# Fitting a nanobody to a bacterial pterin dehydratase

A glutamine on a β-strand was the landmark of this site: in the starting model, all three CDRs of the nanobody met it. It belongs to the target, a putative bacterial pterin-4-alpha-carbinolamine dehydratase. Every structure and every effect on binding described here came from computation, with no experiment behind it.

Target sequence: MEKLRKEEAQDLIKRLKNWKLQDEQISAQWQFTDFTEAMVFINKVAILAERHGHHPEIFNVYNRVRLTLTTHDAGGLTQKDFDLAMAIDELLS

Starting nanobody: EVQLVESGGGLVQPGGSLRLSCAASGFSITSFITYWVRQAPGKGLEWVSEIGPFIGGTKYADSVEGRFTISRDNAKNTLYLQMNSLRPEDTAVYYCAKGDWDITDRKLDDLSRGQGTLVTVSS

A model of the two together, with the target as the first chain:
Amino acid sequence: MEKLRKEEAQDLIKRLKNWKLQDEQISAQWQFTDFTEAMVFINKVAILAERHGHHPEIFNVYNRVRLTLTTHDAGGLTQKDFDLAMAIDELLS
Amino acid sequence: EVQLVESGGGLVQPGGSLRLSCAASGFSITSFITYWVRQAPGKGLEWVSEIGPFIGGTKYADSVEGRFTISRDNAKNTLYLQMNSLRPEDTAVYYCAKGDWDITDRKLDDLSRGQGTLVTVSS
């Protein structure tokens, strides 16, 4: 999987809803009503991650969730990061 | 820049209904808990209702439960409050507000909110 050029990543980030690009990573944050809603979201993300063969870093405290995506083998962002981020955005459509 | 614009307020008789709208920009209502809060004349802010960005339920203050319904339209990035069976004590300026990642408790005064829309329930 080829590392994306900066311009390619900047174009792809525009197709996402609430993801930020910084330091060869993309990340997004959500605040839910409670822990149960956050955990349901995390588990649906896990299903997508397994289907994509690509997994985010997951941070959770109570109703807050932050996801971070990068491709370690490529040393930066790849299309896999953006494909998974887009699928995650669709959960919230 | 985060912006919230409330509309739909007005004068209504007791027992009547109104539907408030809140157009959000600068953030996605699919990423943050959002609220309706209100301020009666000479009073502080009161939490009215909230809705989560995902499949989370809605929650209501005891004083409005059964009469008010919060909802949203993700495509329009817009929040709604349907107010039925209005009472004179519902008279207030109504605001929508955005949750804040860094606020660990519900400090209403610190939340981003719009300029409000006035609801007057009077004969």
């Amino acid at each position: 999987m080829e590392k994306l050029r900066k311009e390619e990543a900047q174009d792809l980030i525009k197709r996402l809803k609430n993801w930020k690009l910084q330091d060869e990573q993309i990340s997004a944050q959500w605040q839910f009503t409670d822990f149960t809603e956050a955990m349901v979201f995390i588990n649906k993300v896990a299903i997508l991650a397994e289907r994509h063969g690509h997994h985010p870093e997951i941070f959770n405290v109570y109703n807050r969730v932050r996801l971070t995506l990068t491709t370690h083998d490529a040393g930066g962002l790849t299309q896999k990061d953006f494909d998974l981020a887009m699928a995650i955005d669709e959960l919230l459509s | 820049e985060v912006q919230l614009v409330e509309s739909g307020g007005g004068l209504v008789q007791p027992g009547g209904s109104l539907r408030l709208s809140c157009a959000a920009s600068g953030f996605s209502i699919t990423s943050f808990i959002t609220y309706w809060v209100r301020q009666a004349p000479g009073k502080g802010l009161e939490w009215v209702s909230e809705i989560g960005p995902f499949i989370g339920g809605t929650k209501y203050a005891d004083s409005v439960e059964g009469r008010f319904t919060i909802s949203r339209d993700n495509a329009k990035n817009t929040l709604y409050l349907q107010m039925n069976s209005l009472r004179p004590e519902d008279t207030a300026v109504y605001y929508c507000a955005k949750g804040d990642w860094d606020i660990t408790d519900r400090k209403l005064d610190d939340l981003s909110r719009g300029q409000g829309t006035l609801v007057t329930v009077s004969s």

Numbering is sequential along each chain and follows no antibody scheme. The glutamine was target Q31, and binder S31 and I33 in CDR1 paired with it through backbone hydrogen bonds. On one side, binder F54 in CDR2 nestled among target F32, E37, V40, F41, K44, L91 and L92. On the other, binder W101 in CDR3 lay across target Q29, F59, R64, V65 and R66.

A script chose the mutations, all in the binder. Each mutant was built from and compared with the best design so far, called the reference.

## 1. S31->W, G99->Q, W101->Q

This combination was computed to be unfavorable. In the reference, binder S31 hydrogen-bonded to target N18, binder G99 grazed target Q31, and binder W101 covered the strand surface. The mutant could not be placed reliably. Crowding at the small residues and loss of the aromatic ring at 101 were both plausible causes.

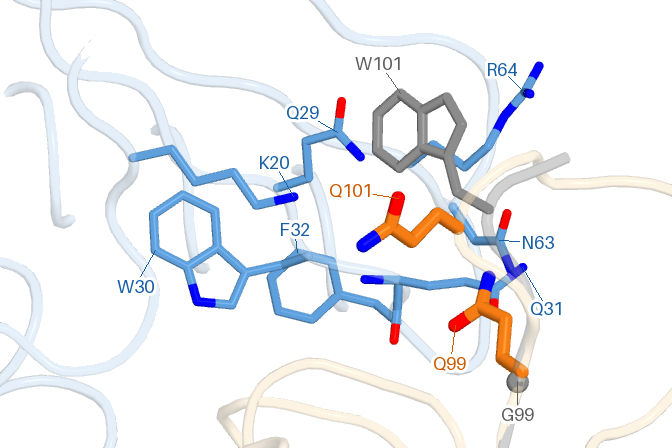
W101->Q and G99->Q overlaid on the reference pose near target Q29, Q31 and R64, with old side chains gray, new ones orange and target residues blue. The close-ups each come from a single predicted structure, whose polar contacts are dashed; a bond that most other predictions lack is treated as absent in the text.

## 2. I33->T, G57->S, I103->K

Predicted affinity increased, and all three mutations entered the reference. Binder T33 kept the backbone pairing that isoleucine had made and added hydrogen bonds to the backbone of target Q31, F32 and T33. Threonine is branched like isoleucine but carries a hydroxyl, which probably suited these exposed peptide groups.

Binder S57 only skimmed the target, K103 made no lasting contact, and I55 lost its packing against target V40. Threonine thus offered the clearest explanation, although it was not tested alone.

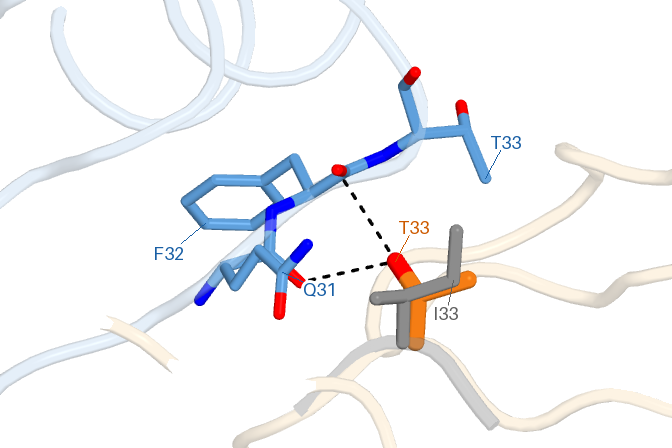
I33->T beside target Q31, F32 and T33.

## 3. S31->F, G99->A

The modelled interface deteriorated. Binder F31 kept the backbone pairing and spread over target K17, N18, A28 and W30, but serine's hydrogen bond to target N18 was gone. Binder A99, like glycine, hardly reached target Q31. The added packing, even with a new hydrogen bond from binder W101 to the backbone of target W30, apparently did not offset the cost of these mutations.

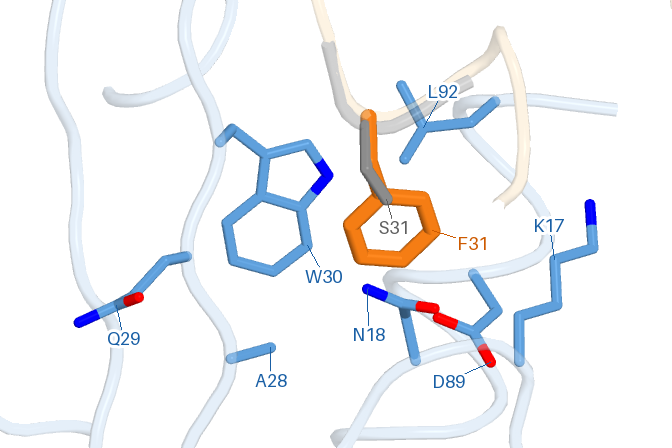
S31->F among target K17, N18, A28 and W30.

## 4. S57->H, G99->T, W101->L

Predicted affinity decreased sharply. Binder W101 had rested against target Q29, W30, F59, R64 and R66, whereas binder S57 and G99 had been marginal contacts. No dependable pose emerged for the mutant. Leucine is hydrophobic but lacks a flat face to lay against arginine and phenylalanine, which may have mattered, as may the extra bulk at 57 and 99.

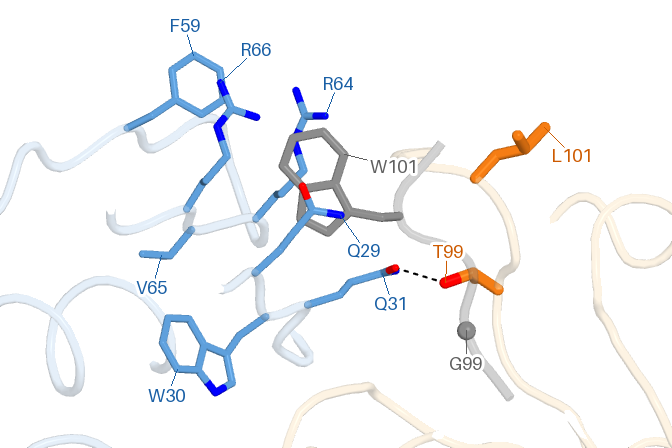
W101->L and G99->T with target Q29, Q31, F59, R64 and R66.

## 5. G52->R

This single mutation was computed to be strongly unfavorable. Binder G52 had sat just within reach of target T33 and E37, and with arginine the binding mode became uncertain. A nearby glutamate can make a positive charge look attractive, but there was probably no room for so long a side chain.

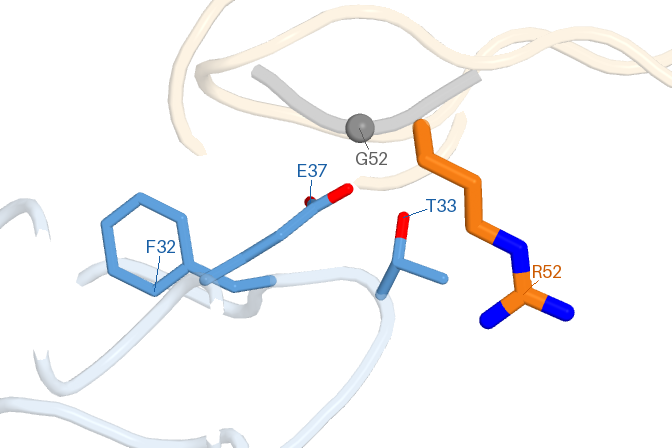
G52->R near target F32, T33 and E37.

## 6. T30->R, S31->I

The modelled interface deteriorated severely. Binder T30 had leaned on target L92, and binder S31 had hydrogen-bonded to target N18 and Q31. The mutant gave no trustworthy contacts to compare. Isoleucine removed a hydroxyl and put a branched side chain beside the paired backbones, a plausible problem, though the arginine could also have been responsible.

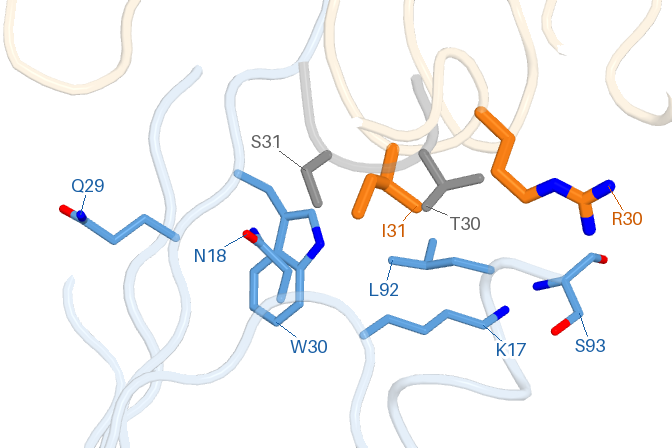
S31->I and T30->R near target N18, W30 and L92.

## 7. T30->V, W101->D

A large decrease in predicted affinity followed. The mutant could not be positioned with confidence, so whether valine preserved binder T30's contact with target L92 was unknown. Aspartate might have been expected to pair with target R64 or R66, but it likely could not replace the broad surface that tryptophan had laid against them.

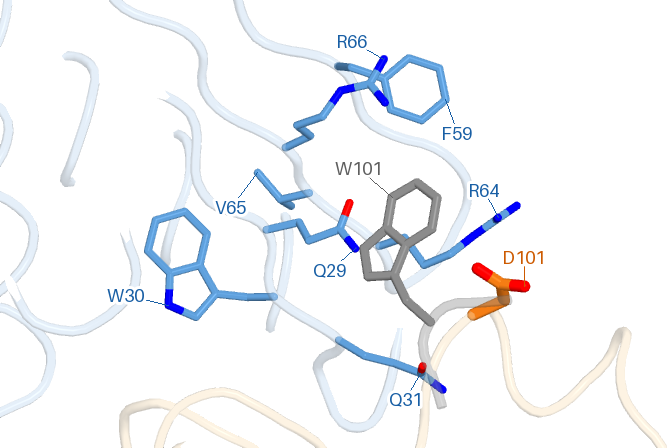
W101->D facing target Q29, F59, R64 and R66.

## 8. W101->F, D102->Y

The modelled interface improved, and the pair was carried forward. Binder F101 retained packing against target Q29, F59 and R64, also met target V65, and made a backbone hydrogen bond to target R64. Binder Y102 hydrogen-bonded to target Q29, where aspartate had lacked a stable partner.

Elsewhere, binder S31 and F32 gained packing, while binder T30 and P53 lost some. A smaller ring seemed sufficient at 101, but its contribution could not be separated from the tyrosine's.

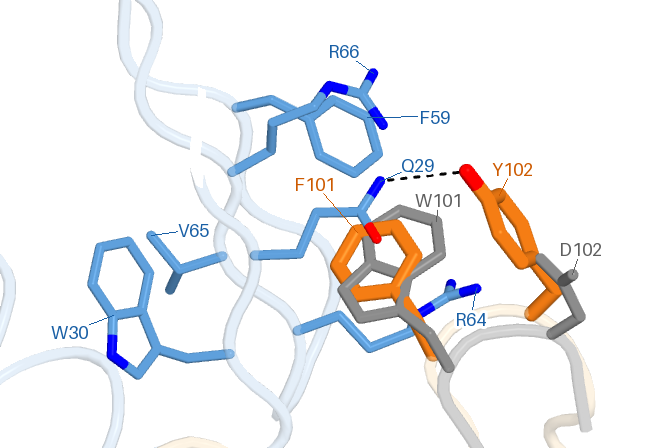
W101->F and D102->Y with target Q29, F59, R64 and V65.

## 9. S31->E, D100->F

These mutations were computed to be highly unfavorable. Binder S31 had engaged target N18, W30 and Q31, while binder D100 had only brushed target Q31. With no reliable model of the new complex, the cause stayed open. A long, charged glutamate may have fitted poorly in serine's niche, or phenylalanine may have disturbed CDR3.

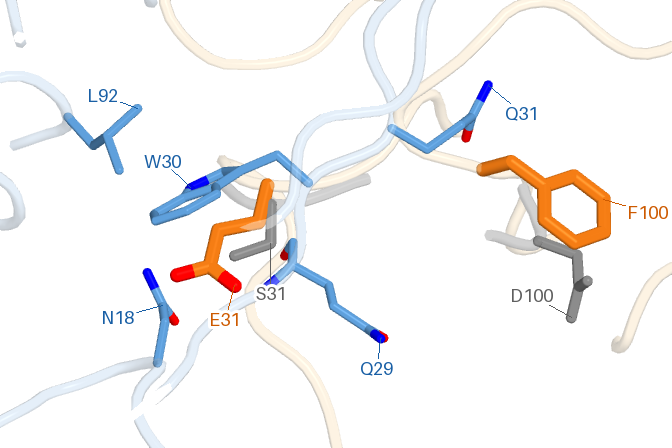
S31->E and D100->F overlaid on the reference pose near target N18, W30 and Q31.

## 10. T30->V, F101->D

Predicted affinity fell steeply. Binder T30 was by now a marginal contact, whereas binder F101 had covered target Q29, F59, R64 and V65. The mutant's placement was again uncertain. Loss of the ring was the likelier cause, although valine accompanied aspartate both here and in mutant 7.

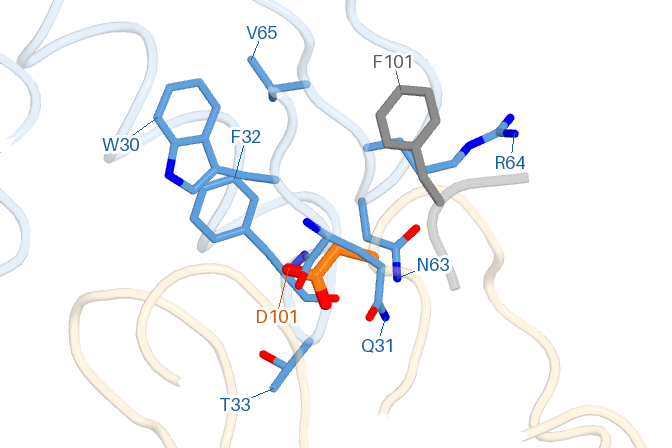
F101->D overlaid on the reference pose near target W30, Q31, R64 and V65.

## 11. S31->G, T33->I, D100->R

The computed effect was unfavorable. The binder shifted, and its G31 and I33 made only glancing contacts, without the earlier backbone pairing to target Q31. Binder R100 found no steady partner. CDR2 picked up contacts with target T33, T36 and E37, but these apparently did not compensate for the lost CDR1 hydrogen bonds and reduced packing by binder F32, F54 and F101.

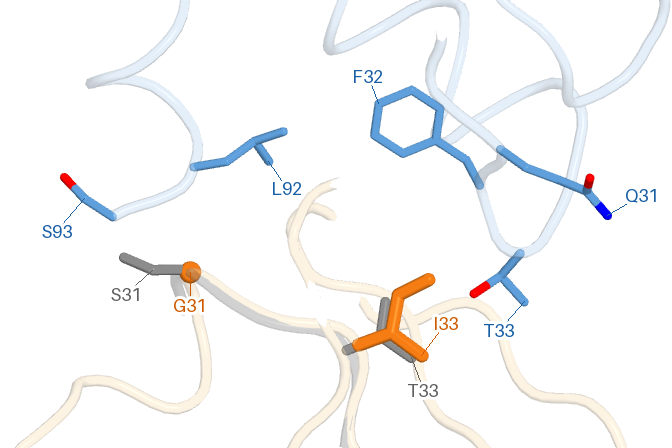
T33->I and S31->G near target Q31, T33 and L92, with the reference binder overlaid on the new pose.

## 12. I55->P

Proline increased predicted affinity and joined the reference. Binder I55 had contacted target E37 through packing and a backbone hydrogen bond, whereas proline merely grazed target L92. Binder F54 also lost its hydrogen bond to target E37 and its contact with target L91.

In exchange, binder P53 settled against target Q31 and L92, and binder F32 against target Q29. Proline's own contacts did not explain the gain; its restricted backbone may have favored a better-fitting loop shape.

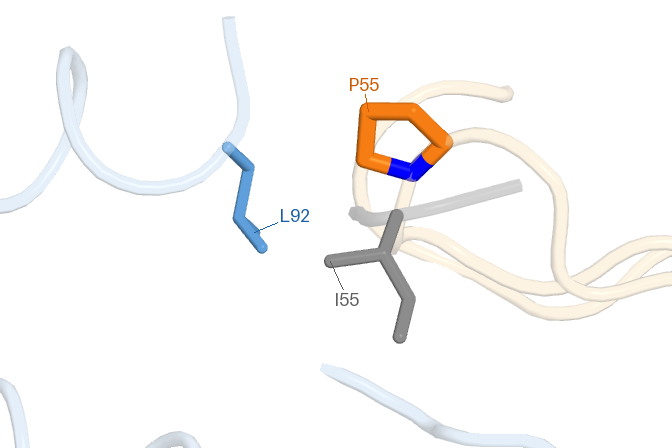
I55->P near target L92, with the earlier binder overlaid on the new pose.

## 13. P55->F, F101->V

The modelled interface deteriorated greatly. Binder P55 had made little direct contact, while binder F101 had spanned the strands from target Q29 to R66. No convincing pose was found. The mutations removed both a backbone constraint in CDR2 and an aromatic face in CDR3, and either loss could have contributed.

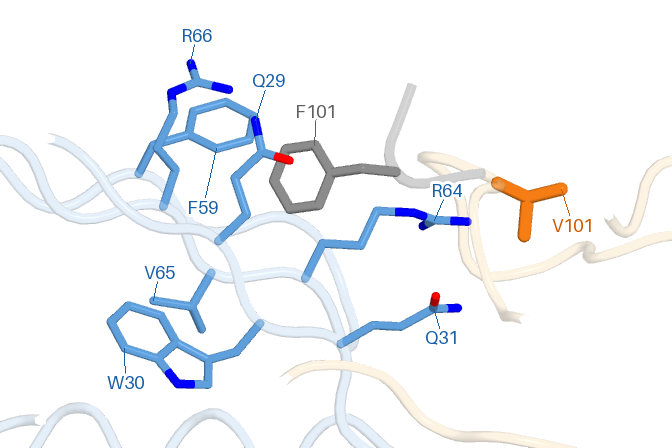
F101->V overlaid on the reference pose beside target Q29, F59, R64 and R66.

## 14. P53->L, F101->W

Predicted affinity decreased. Binder L53 still met target F32 and L92 but exchanged target Q31 for W30. Binder W101 kept most of phenylalanine's partners except target F59, and the hydrogen bond from binder Y102 to target Q29 disappeared. The larger side chains seemed to be accommodated at their neighbors' expense, though neither could be blamed alone.

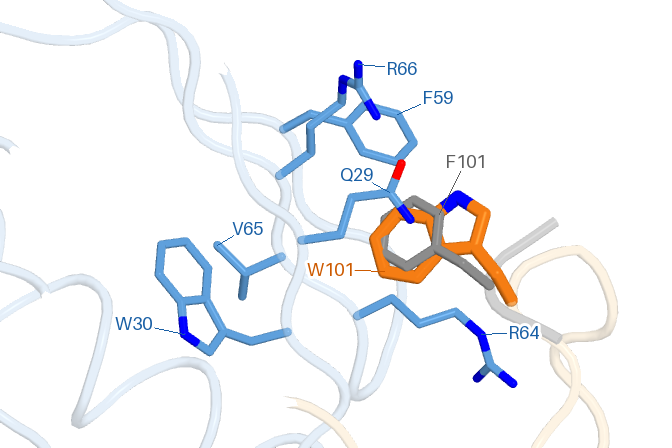
F101->W with target Q29, F59, R64 and R66.

## 15. K59->H, D110->S

This pair was computed to be favorable and became part of the reference. Binder K59 had formed a salt bridge with target D34; histidine instead rested against target T33. Binder position 110 had no persistent target contact before or after. An exposed salt bridge is often worth little in water, so compact packing may have served better, but an indirect effect of the serine remained possible.

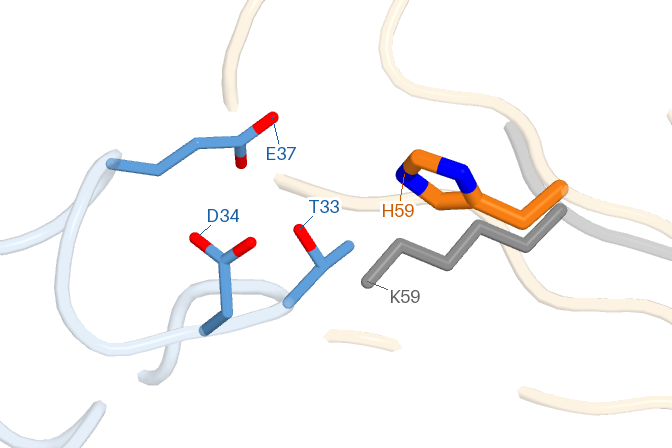
K59->H near target T33, D34 and E37.

## 16. T33->I, H59->K

Restoring these starting residues lowered predicted affinity. Binder I33 kept the backbone pairing and lay against target Q31, F32 and T33, but lacked the hydroxyl's hydrogen bonds. Binder K59 neither kept histidine's contact nor recovered its salt bridge, and binder E50 and K103 also lost contacts. The result fitted a preference for threonine at 33 without isolating it.

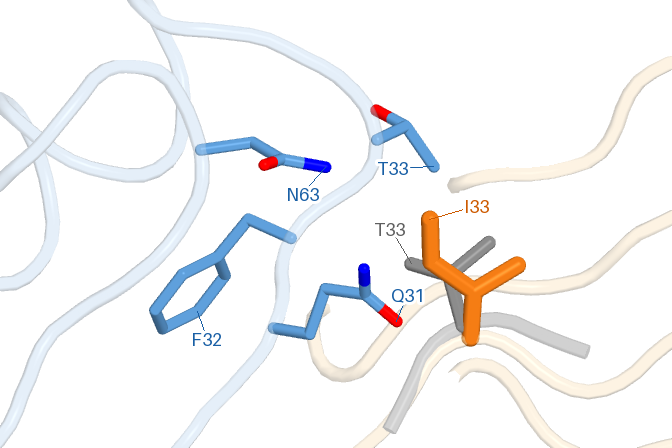
T33->I beside target Q31, F32, T33 and N63.

## 17. Y102->W

Predicted affinity was essentially unchanged, and the reference kept tyrosine. Binder W102 gave up the hydrogen bond to target Q29 and leaned against target F59 instead. The polar and nonpolar contacts appeared to be of similar value here.

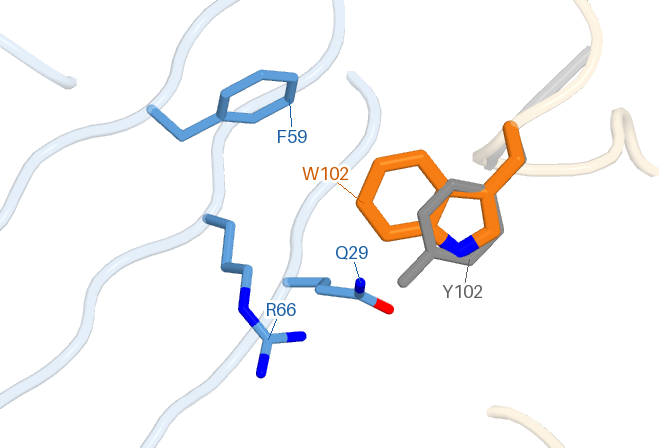
Y102->W with target Q29, F59 and R66.

## 18. P53->S

Serine alone caused a large deterioration of the modelled interface. Binder P53 had fitted against target Q31, F32 and L92, and the mutant had no well-defined placement. Proline probably supplied both nonpolar surface and a constrained backbone next to binder F54. Serine offers neither, and the leucine of mutant 14 offered only the first.

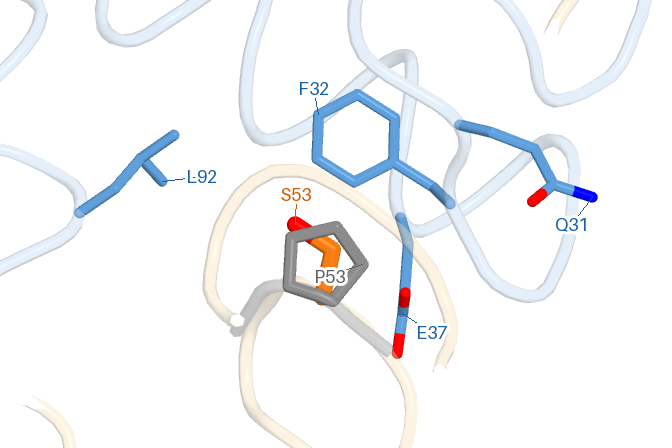
P53->S among target Q31, F32, E37 and L92.

## 19. T33->D, S57->R, T104->V

The computed effect was strongly unfavorable. In the reference, binder T33 hydrogen-bonded to the target backbone, binder S57 by now hydrogen-bonded to target E37, and binder T104 lightly touched target R64. The mutant's contacts could not be established. Burying aspartate near backbone carbonyls was a likely penalty, and arginine may have added crowding.

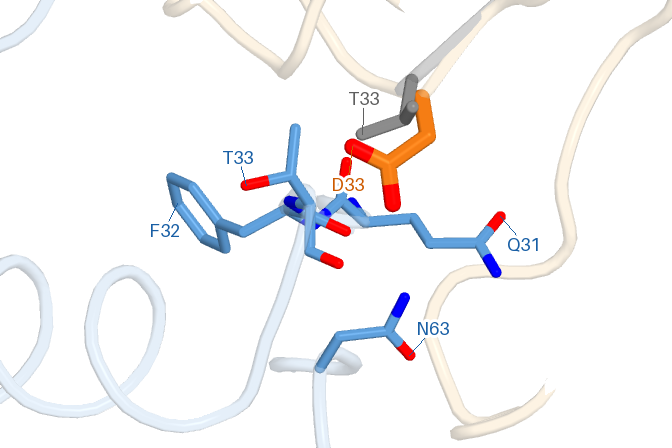
T33->D overlaid on the reference pose beside target Q31, F32 and T33.

## The final design and what the predictions favored

Mutant 15 was the best overall, with a predicted affinity far above that of the start. It carried I33->T, I55->P, G57->S, K59->H, W101->F, D102->Y, I103->K and D110->S, and its interface was modelled with confidence.

Final nanobody: EVQLVESGGGLVQPGGSLRLSCAASGFSITSFTTYWVRQAPGKGLEWVSEIGPFPGSTHYADSVEGRFTISRDNAKNTLYLQMNSLRPEDTAVYYCAKGDFYKTDRKLDSLSRGQGTLVTVSS

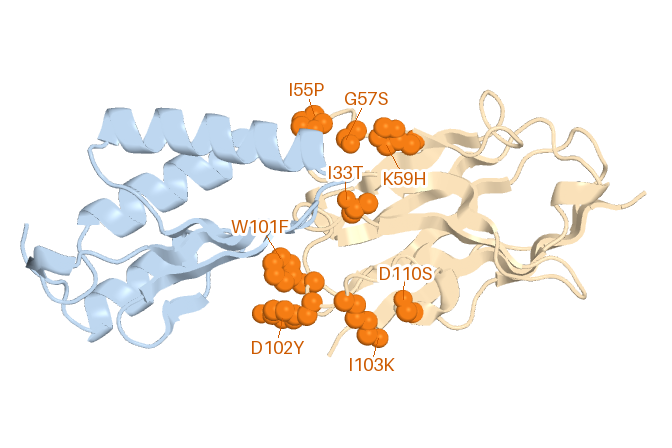
The final complex, with the target pale blue, the binder pale orange and side chains that differ from the start as orange spheres.

At the center, the predictions favored backbone pairing with target Q31, supported by small hydroxyl side chains: binder S31 toward target N18, and binder T33 toward the backbone of target residues 31 to 33. Every mutant replacing either was computed to be unfavorable, though each carried other mutations too.

On the helical side, they favored prolines at binder 53 and 55, both supported by single mutations. Between them, binder F54 occupied the patch around target F32, V40, F41 and L92; it was never mutated, so its importance was inferred from contacts. Nearby, binder S57 and H59 met target E37 and T33, respectively.

On the strand side, they favored an aromatic ring at binder 101 against target Q29, F59 and R64, with tyrosine or tryptophan about equally suitable at binder 102.

The clearest things to avoid in the binder were arginine at 52 and serine at 53. On the weaker evidence of combined mutations, the predictions also disfavored nonaromatic residues at 101, larger residues in place of S31 or G99, and isoleucine or aspartate at 33.